# A nanobody against an MmcQ/YjbR family protein

The target was a DNA-binding protein of the MmcQ/YjbR family from Lactobacillaceae, possibly a single domain of it.

Target sequence: MKREKLFKFIEQKYGVLPETLWEKHPSYCVFRHNRNRKWFGIVMNVKRSSLGISQTGSEDVLDIKLDPETVEIIQNLDGFMPAYHMNKTNWISIRIGKVDDDQIFKLVDKSYKLTK

Starting nanobody (VHH, 125 residues): QVQLQESGGGLVQAGGSLRLSCTTSGFTFSRYQMSWFRQAPGEEREFVGAIEGSDGSTYYADSVKGRFTISRDNAKNTFYLQMNSLKTEDTAVYYCAAELDYDTGALSAELFNYWGQGTQVTVSS

Predicted starting complex, target first:
């Protein structure tokens, strides 16, 4: 899916808008709870080489927070990776162009509920 | 104004120990993730370790696990990096950093907006 579809889902379901916190990284969009300000998602446009992928260009990845057992299990599945830029015990990276949209939405909901 | 200041760097023999301090002002220290980074000549800043504000949990880069310990003193607005069993590979400028968000889990320098000026640590063989 394109990041715009994901952003629309998050806004519609949780009332949360993306925040850009870094001038040097305008593509980095943070999603956090309105009440406690905890992060539950980060969308970043990243060079594939920086992800260890032997392809040119860049793509969007989504980092979300999950329990450590789920992270350990899914990080080796197709379209999932050890977290980019985040703690690798509690966060996972998702290639949103490679994973089924409904699965991404379910995982975002898990991250939201875990951080509330 | 948010301010971070490192101290305690210096020259030490391999196998020795140093303790770095980061004194902070301009924010409620105990609520935010505080992190240590280091930068060797010609390299990018790399994550060393962090302490989470909410519960004081610590986590470390694999290269320093078991040798380095982070702690804090909320009354002094100071957090520490205790460095034991130092190796020549630990030679770097050490920085304290903050992201003024609760318990972010951020590990990359790119995600931090607040930095100290750095303190040099040199480990001789």
């Amino acid at each position: 899916m394109k990041r715009e579809k994901l952003f629309k889902f998050i806004e519609q379901k949780y009332g949360v808008l993306p925040e850009t916190l870094w001038e040097k990284h305008p593509s980095y969009c943070v999603f956090r709870h309105n009440r406690n300000r905890k992060w539950f998602g980060i969308v970043m446009n990243v060079k594939r080489s920086s992800l260890g992928i032997s392809q040119t260009g860049s793509e969007d990845v989504l980092d979300i927070k999950l329990d450590p057992e789920t992270v350990e299990i899914i990080q080796n599945l197709d379209g999932f990776m050890p977290a980019y830029h985040m703690n690798k015990t509690n966060w996972i990276s998702i290639r949103i162009g490679k994973v089924d949209d409904d699965q991404i939405f379910k995982l975002v909901d898990k991250s939201y509920k875990l951080t509330k | 104004q948010v301010q971070l200041q490192e101290s305690g760097g210096g020259l030490v023999q391999a196998g020795g120990s140093l303790r770095l301090s980061c004194t902070t002002s301009g924010f409620t220290f105990s609520r935010y993730q505080m992190s240590w980074f280091r930068q060797a000549p010609g390299e990018e800043r790399e994550f060393v370790g962090a302490i989470e504000g909410s519960d004081g949990s610590t986590y470390y880069a694999d290269s320093v696990k078991g040798r380095f310990t982070i702690s804090r003193d909320n009354a002094k607005n100071t957090f520490y990096l205790q460095m034991n069993s130092l190796k020549t590979e630990d030679t770097a400028v050490y920085y304290c950093a903050a992201e003024l968000d609760y318990d972010t889990g951020a590990l990359s320098a790119e995600l931090f907006n607040y930095w100290g000026q750095g303190t040099q640590v040199t480990v001789s063989s």

Numbering runs sequentially along each chain and follows no antibody scheme. The site lay mostly in the target's loops, which presented aromatic side chains (Trp22, His25, Tyr28, Trp39) and a stretch from His85 to Asn87, with Arg32 contributed by a strand. The nanobody met it chiefly through CDR3.

All structures and binding outcomes here were predicted by computation, and none was measured. Each round altered the best design so far, called the template.

## CDR3 against the aromatic patch

Round 1 put isoleucine in place of the binder's Leu111, which rested against the target's Trp22, Tyr28 and His85 and hydrogen-bonded to Trp22 through its backbone. With isoleucine there, the target was predicted to be engaged less well than by the template. No reliable pose emerged, but branching next to the backbone may have suited this position poorly.

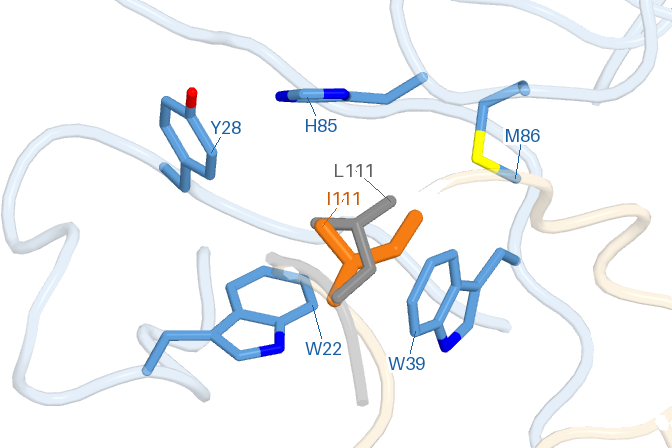
Isoleucine (orange) in place of Leu111 (gray), with target residues in blue, including Trp22, Tyr28 and His85. Each close-up shows one of several predicted models, with close polar atoms joined by dashes; the text counts only contacts that most of the models share.

Round 2 put proline in place of Glu110, which leaned on the target's His25 and hydrogen-bonded to it. The binder bearing proline was expected to stick less well than the template. It could not be placed with confidence. Proline lacks glutamate's polar tip and restricts the backbone, and either difference could have mattered.

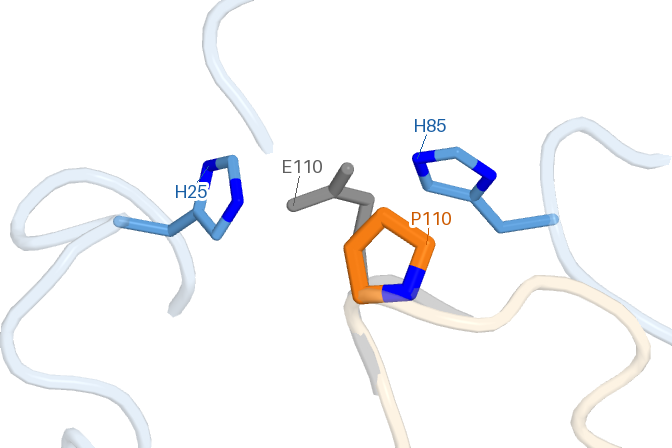
Proline in place of Glu110, with the target's His25 and His85.

Round 3 put glutamine in place of Glu110, the partner of the target's His25, and tryptophan in place of Asn113, which hydrogen-bonded to the target's backbone at Leu21. Predicted binding by this variant trailed that of the template. Its pose was uncertain, and the effect of the lost charge could not be separated from that of the added bulk.

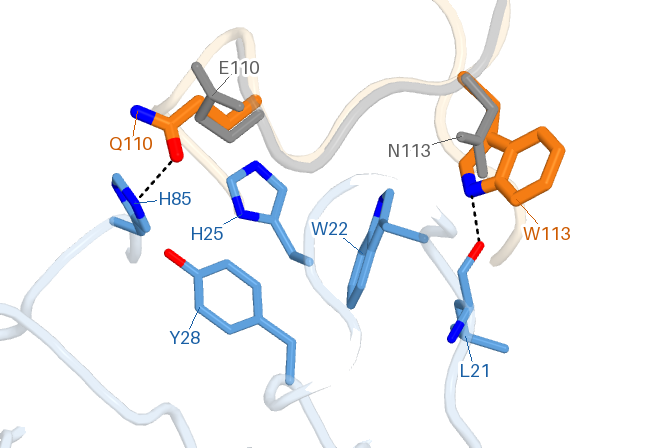
Glutamine in place of Glu110 and tryptophan in place of Asn113, with the target's Leu21, Trp22 and His25.

Round 4 tried tyrosine in place of Leu111, amid the target's Trp22, Tyr28 and His85. By the model's reckoning, this variant was a weaker binder than the template. There was no trustworthy complex to inspect, though a long, rigid ring may have crowded the space that leucine filled. The starting design remained the template.

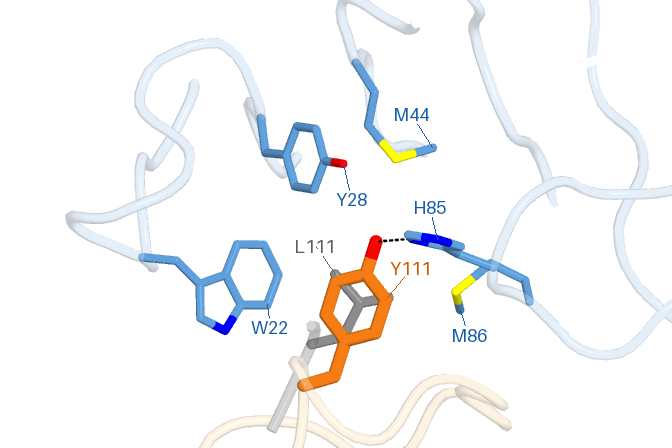
Tyrosine in place of Leu111, with the target's Trp22, Tyr28 and His85.

## Along the target's exposed backbone

Round 5 put threonine in place of Leu107, which lay against the target's Met86 and Asn87 and paired backbone to backbone with His85. Relative to the template, the variant was predicted to bind better, and it became the new template. Threonine kept those contacts and added a hydrogen bond to the backbone of the target's His85. Its hydroxyl probably suited this polar edge better than a purely hydrocarbon side chain.

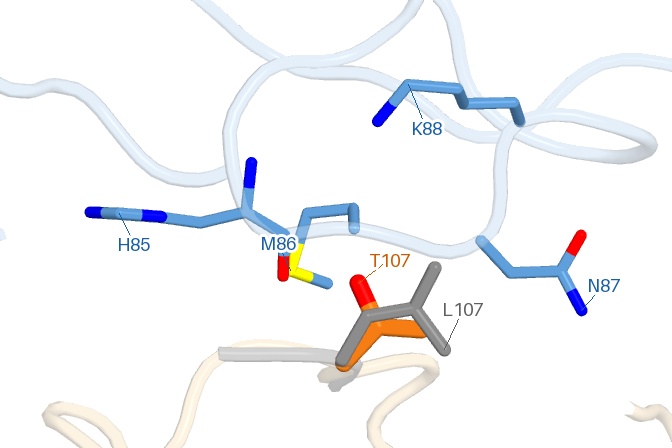
Threonine in place of Leu107, with the target's His85, Met86 and Asn87.

Round 6 put tyrosine in place of Asn113, which by now only grazed the target's Leu21 and Trp22. The swap left the nanobody about as good a binder in the prediction, and asparagine stayed. Tyrosine hydrogen-bonded to the target's Leu21 backbone and rested on Trp22. Why this brought no clear gain was not evident from the contacts.

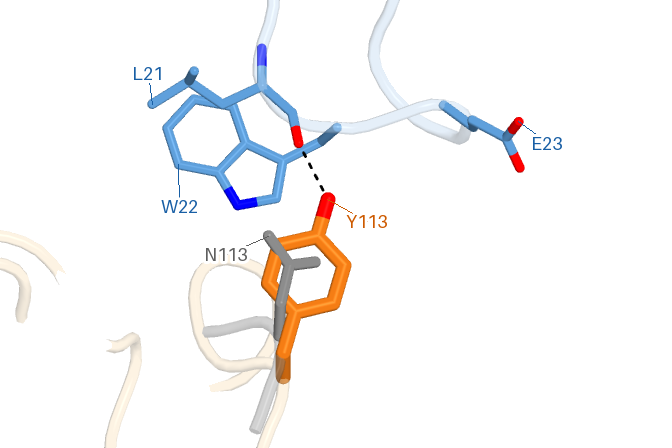
Tyrosine in place of Asn113, with the target's Leu21, Trp22 and Glu23.

## Around the target's Trp39 and its basic neighbors

Round 7 put phenylalanine in place of Tyr102, which lay on the target's Asn36 and Arg37. With phenylalanine there, the modelled target was engaged about as well as by the template, which was retained. The ring now rested on the target's Lys38, and the hydroxyl had apparently contributed little.

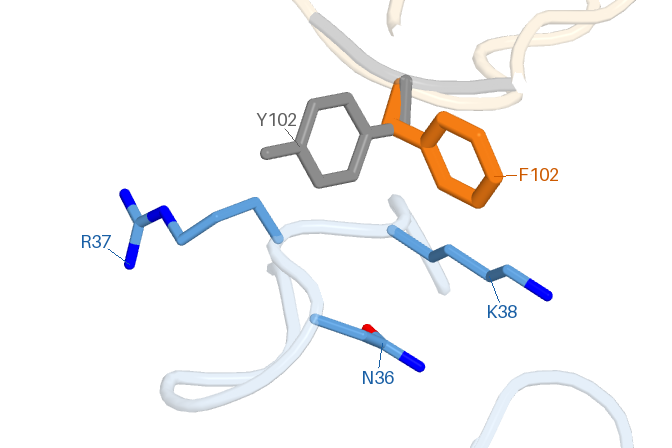
Phenylalanine in place of Tyr102, with the target's Asn36, Arg37 and Lys38.

Round 8 put glycine in place of Asp101, which formed a salt bridge with the target's Arg32 and both touched and hydrogen-bonded to Trp39. The binder bearing glycine was predicted to stick far better than the template, and replaced it.

Glycine only brushed the target's Arg32, Arg37 and Trp39. Elsewhere, the binder's Asp103 gained packing and a salt bridge with the target's Lys38, while its Glu110 stopped resting on the target's His85. A smaller, more flexible residue may have let the loop settle more favorably. Salt bridges also carry a cost in shed water, so their presence does not prove a net benefit.

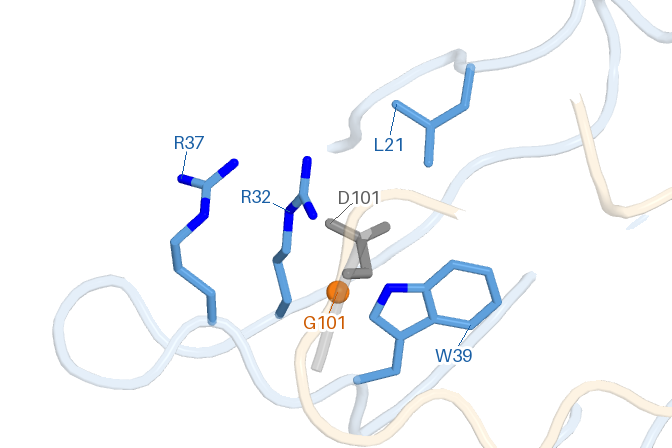
Glycine in place of Asp101, with the target's Arg32, Arg37 and Trp39.

Round 9 tried isoleucine in place of Leu111 on this new template, where leucine still sat against the target's Trp22, Tyr28 and His85. Computed binding by the variant fell far behind that of the template. Isoleucine kept those contacts and the backbone hydrogen bond to Trp22, and even reached the target's Trp39, but the binder's Asp103 lost its packing on the target's Lys38. Together with round 1, this suggested that leucine's shape mattered beyond its hydrophobicity.

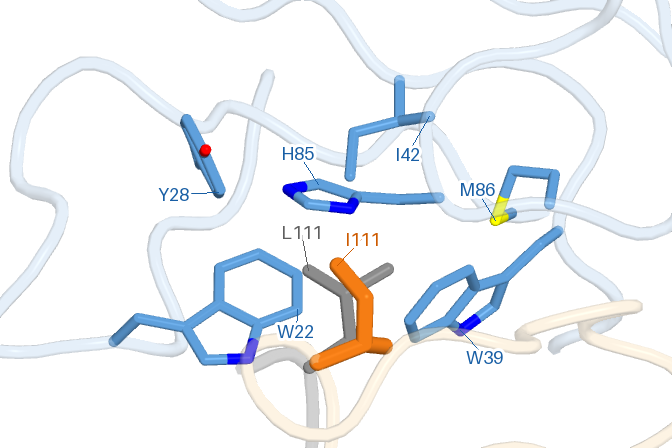
Isoleucine in place of Leu111, with the target's Trp22, Tyr28, Trp39 and His85.

Round 10 put aspartate in place of Glu52 in CDR2 and glycine in place of Tyr102 in CDR3. The glutamate had only skimmed the target's Lys65, and the tyrosine its Asn36 and Arg37. By the model's reckoning, the variant was a stronger binder than the template, and both changes were carried forward.

Asp52 made no lasting contact, and Gly102 scarcely met the target's Trp39. However, the binder's Leu100 now lay on the target's Arg37, and the backbones of Leu100 and Glu110 hydrogen-bonded to the target's Trp39 and Trp22, respectively. The binder's Thr107 and Ser108 gave up hydrogen bonds to the target's backbone at Met86 and His85, respectively. The loop seemed to have reseated itself, though neither change could be credited alone.

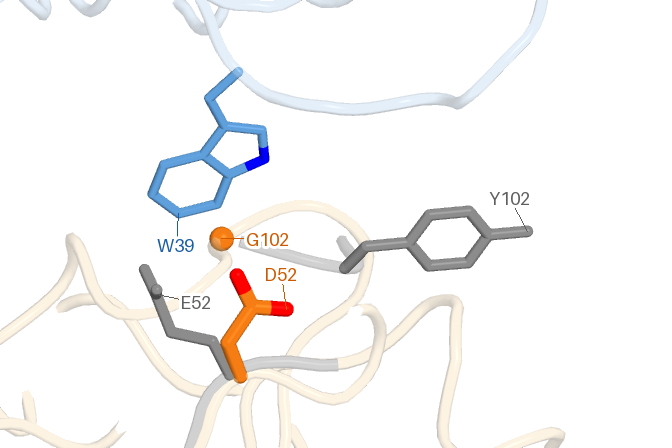
Glycine in place of Tyr102 and aspartate in place of Glu52, with the target's Trp39 and the old binder laid onto the new pose.

## At the margins of the interface

Round 11 put leucine in place of Met34, a CDR1 residue with no persistent target contact. Relative to the template, the variant was expected to bind worse, and methionine stayed. Leucine made no persistent contact either, so the interface offered no explanation. This position usually points into the nanobody's core, where a change might disturb support for the loops.

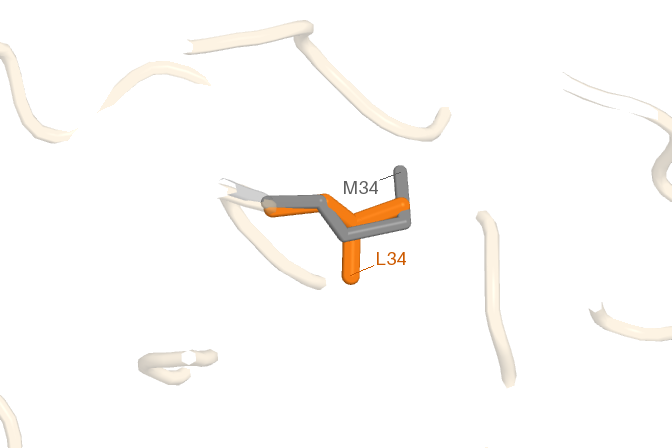
Leucine in place of Met34, with no target residue near enough to be drawn.

Round 12 put methionine in place of Phe112, which touched the target's Trp22 only lightly. The swap left the nanobody a far weaker predicted binder and was dropped. Methionine touched Trp22 lightly too, but the binder's Leu100 came off the target's Arg37, and its Glu110 and Asn113 lost hydrogen bonds to the target's Tyr28 and Leu21 backbone, respectively. The phenyl ring had probably braced CDR3 from within.

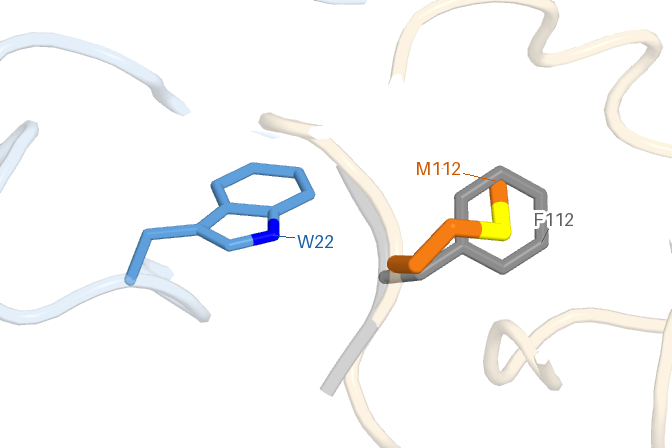
Methionine in place of Phe112, with the target's Trp22.

## CDR3 across the target's Trp39

Round 13 put aspartate in place of Leu100, which rested on the target's Arg37 and hydrogen-bonded through its backbone to Trp39. With aspartate there, the target was predicted to be engaged about as well as by the template, so leucine stayed. Aspartate kept the bond to Trp39 and added a backbone hydrogen bond and a salt bridge to the target's Arg32. These gains may have been offset by the lost packing and by the binder's Arg31 coming near the target's like-charged Arg37.

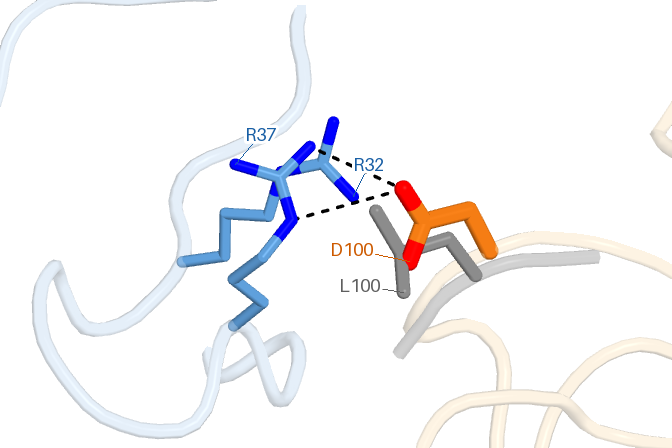
Aspartate in place of Leu100, with the target's Arg32 and Arg37.

Round 14 put phenylalanine in place of Ala106, which sat against the target's Trp39. The binder bearing phenylalanine was computed to stick far less well than the template. The ring reached the target's Trp39, Met86 and Trp91, and the binder's Asp52 gained a salt bridge with the target's Lys38. Meanwhile, the binder's Glu110 lost its packing on the target's His25 and its hydrogen bond to Tyr28. The extra bulk may have levered that part of the loop out of position.

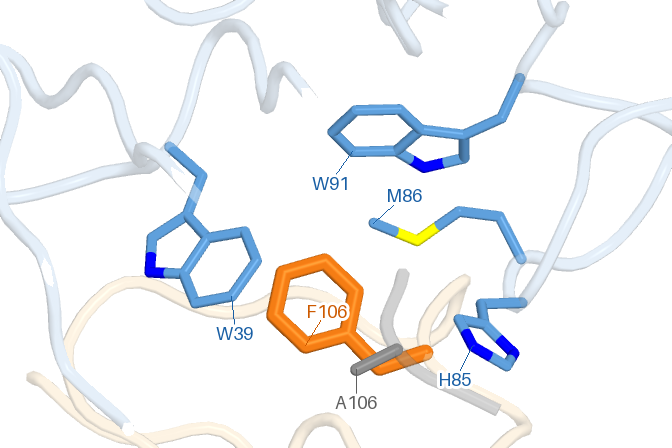
Phenylalanine in place of Ala106, with the target's Trp39, Met86 and Trp91.

Round 15 put histidine in place of Thr104, whose backbone hydrogen-bonded to the target's Asn87. Predicted binding by the histidine variant trailed that of the template. Histidine lay on the target's Trp39, and its backbone bonded to Trp91 instead, which suggested a shift to a less favorable seat.

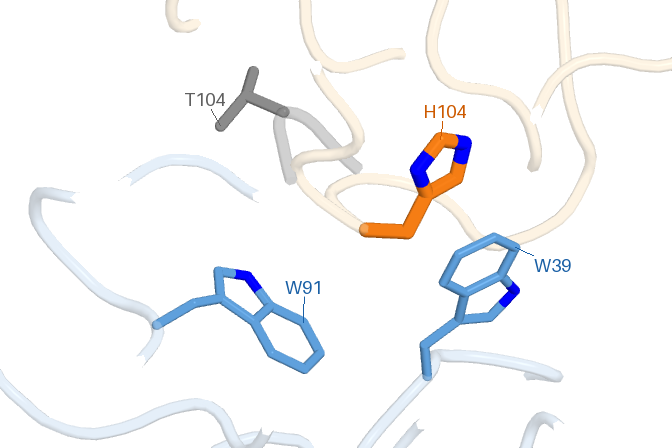
Histidine in place of Thr104, with the target's Trp39 and Trp91 and the old binder laid onto the new pose.

## The interface as a whole

The best design of the series came from round 10 and carried Asp52, Gly101, Gly102 and Thr107. It was predicted to bind far better than the start, with a confidently modelled interface.

Final sequence: QVQLQESGGGLVQAGGSLRLSCTTSGFTFSRYQMSWFRQAPGEEREFVGAIDGSDGSTYYADSVKGRFTISRDNAKNTFYLQMNSLKTEDTAVYYCAAELGGDTGATSAELFNYWGQGTQVTVSS

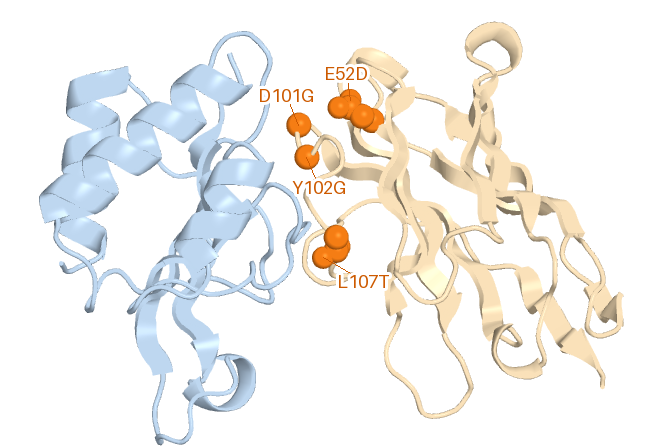
The whole final complex, with the target pale blue, the binder pale orange and the side chains that differ from the start as orange spheres.

The predictions favored a CDR3 that fitted closely against the target's aromatic rings and backbone. Leucine was preferred at binder position 111, among the target's Trp22, Tyr28, Trp39, Ile42 and His85, and glutamate at 110, beside the target's His25, Tyr28 and His85. The binder's Gly101, Gly105 and Thr107 paired backbone to backbone with the target's Trp39, Asn87 and His85, respectively, with threonine also supplying a hydroxyl. Small side chains were favored at 101 and 106, near the target's Trp39, while Gly102 and Asp52 were supported only as a pair. Position 100 accepted leucine or aspartate, and 113 asparagine or tyrosine.

The predictions also favored keeping the binder's Met34 and Phe112, although they touched the target little or not at all. They argued against isoleucine or tyrosine at 111, proline at 110, histidine at 104 and a bulky ring at 106.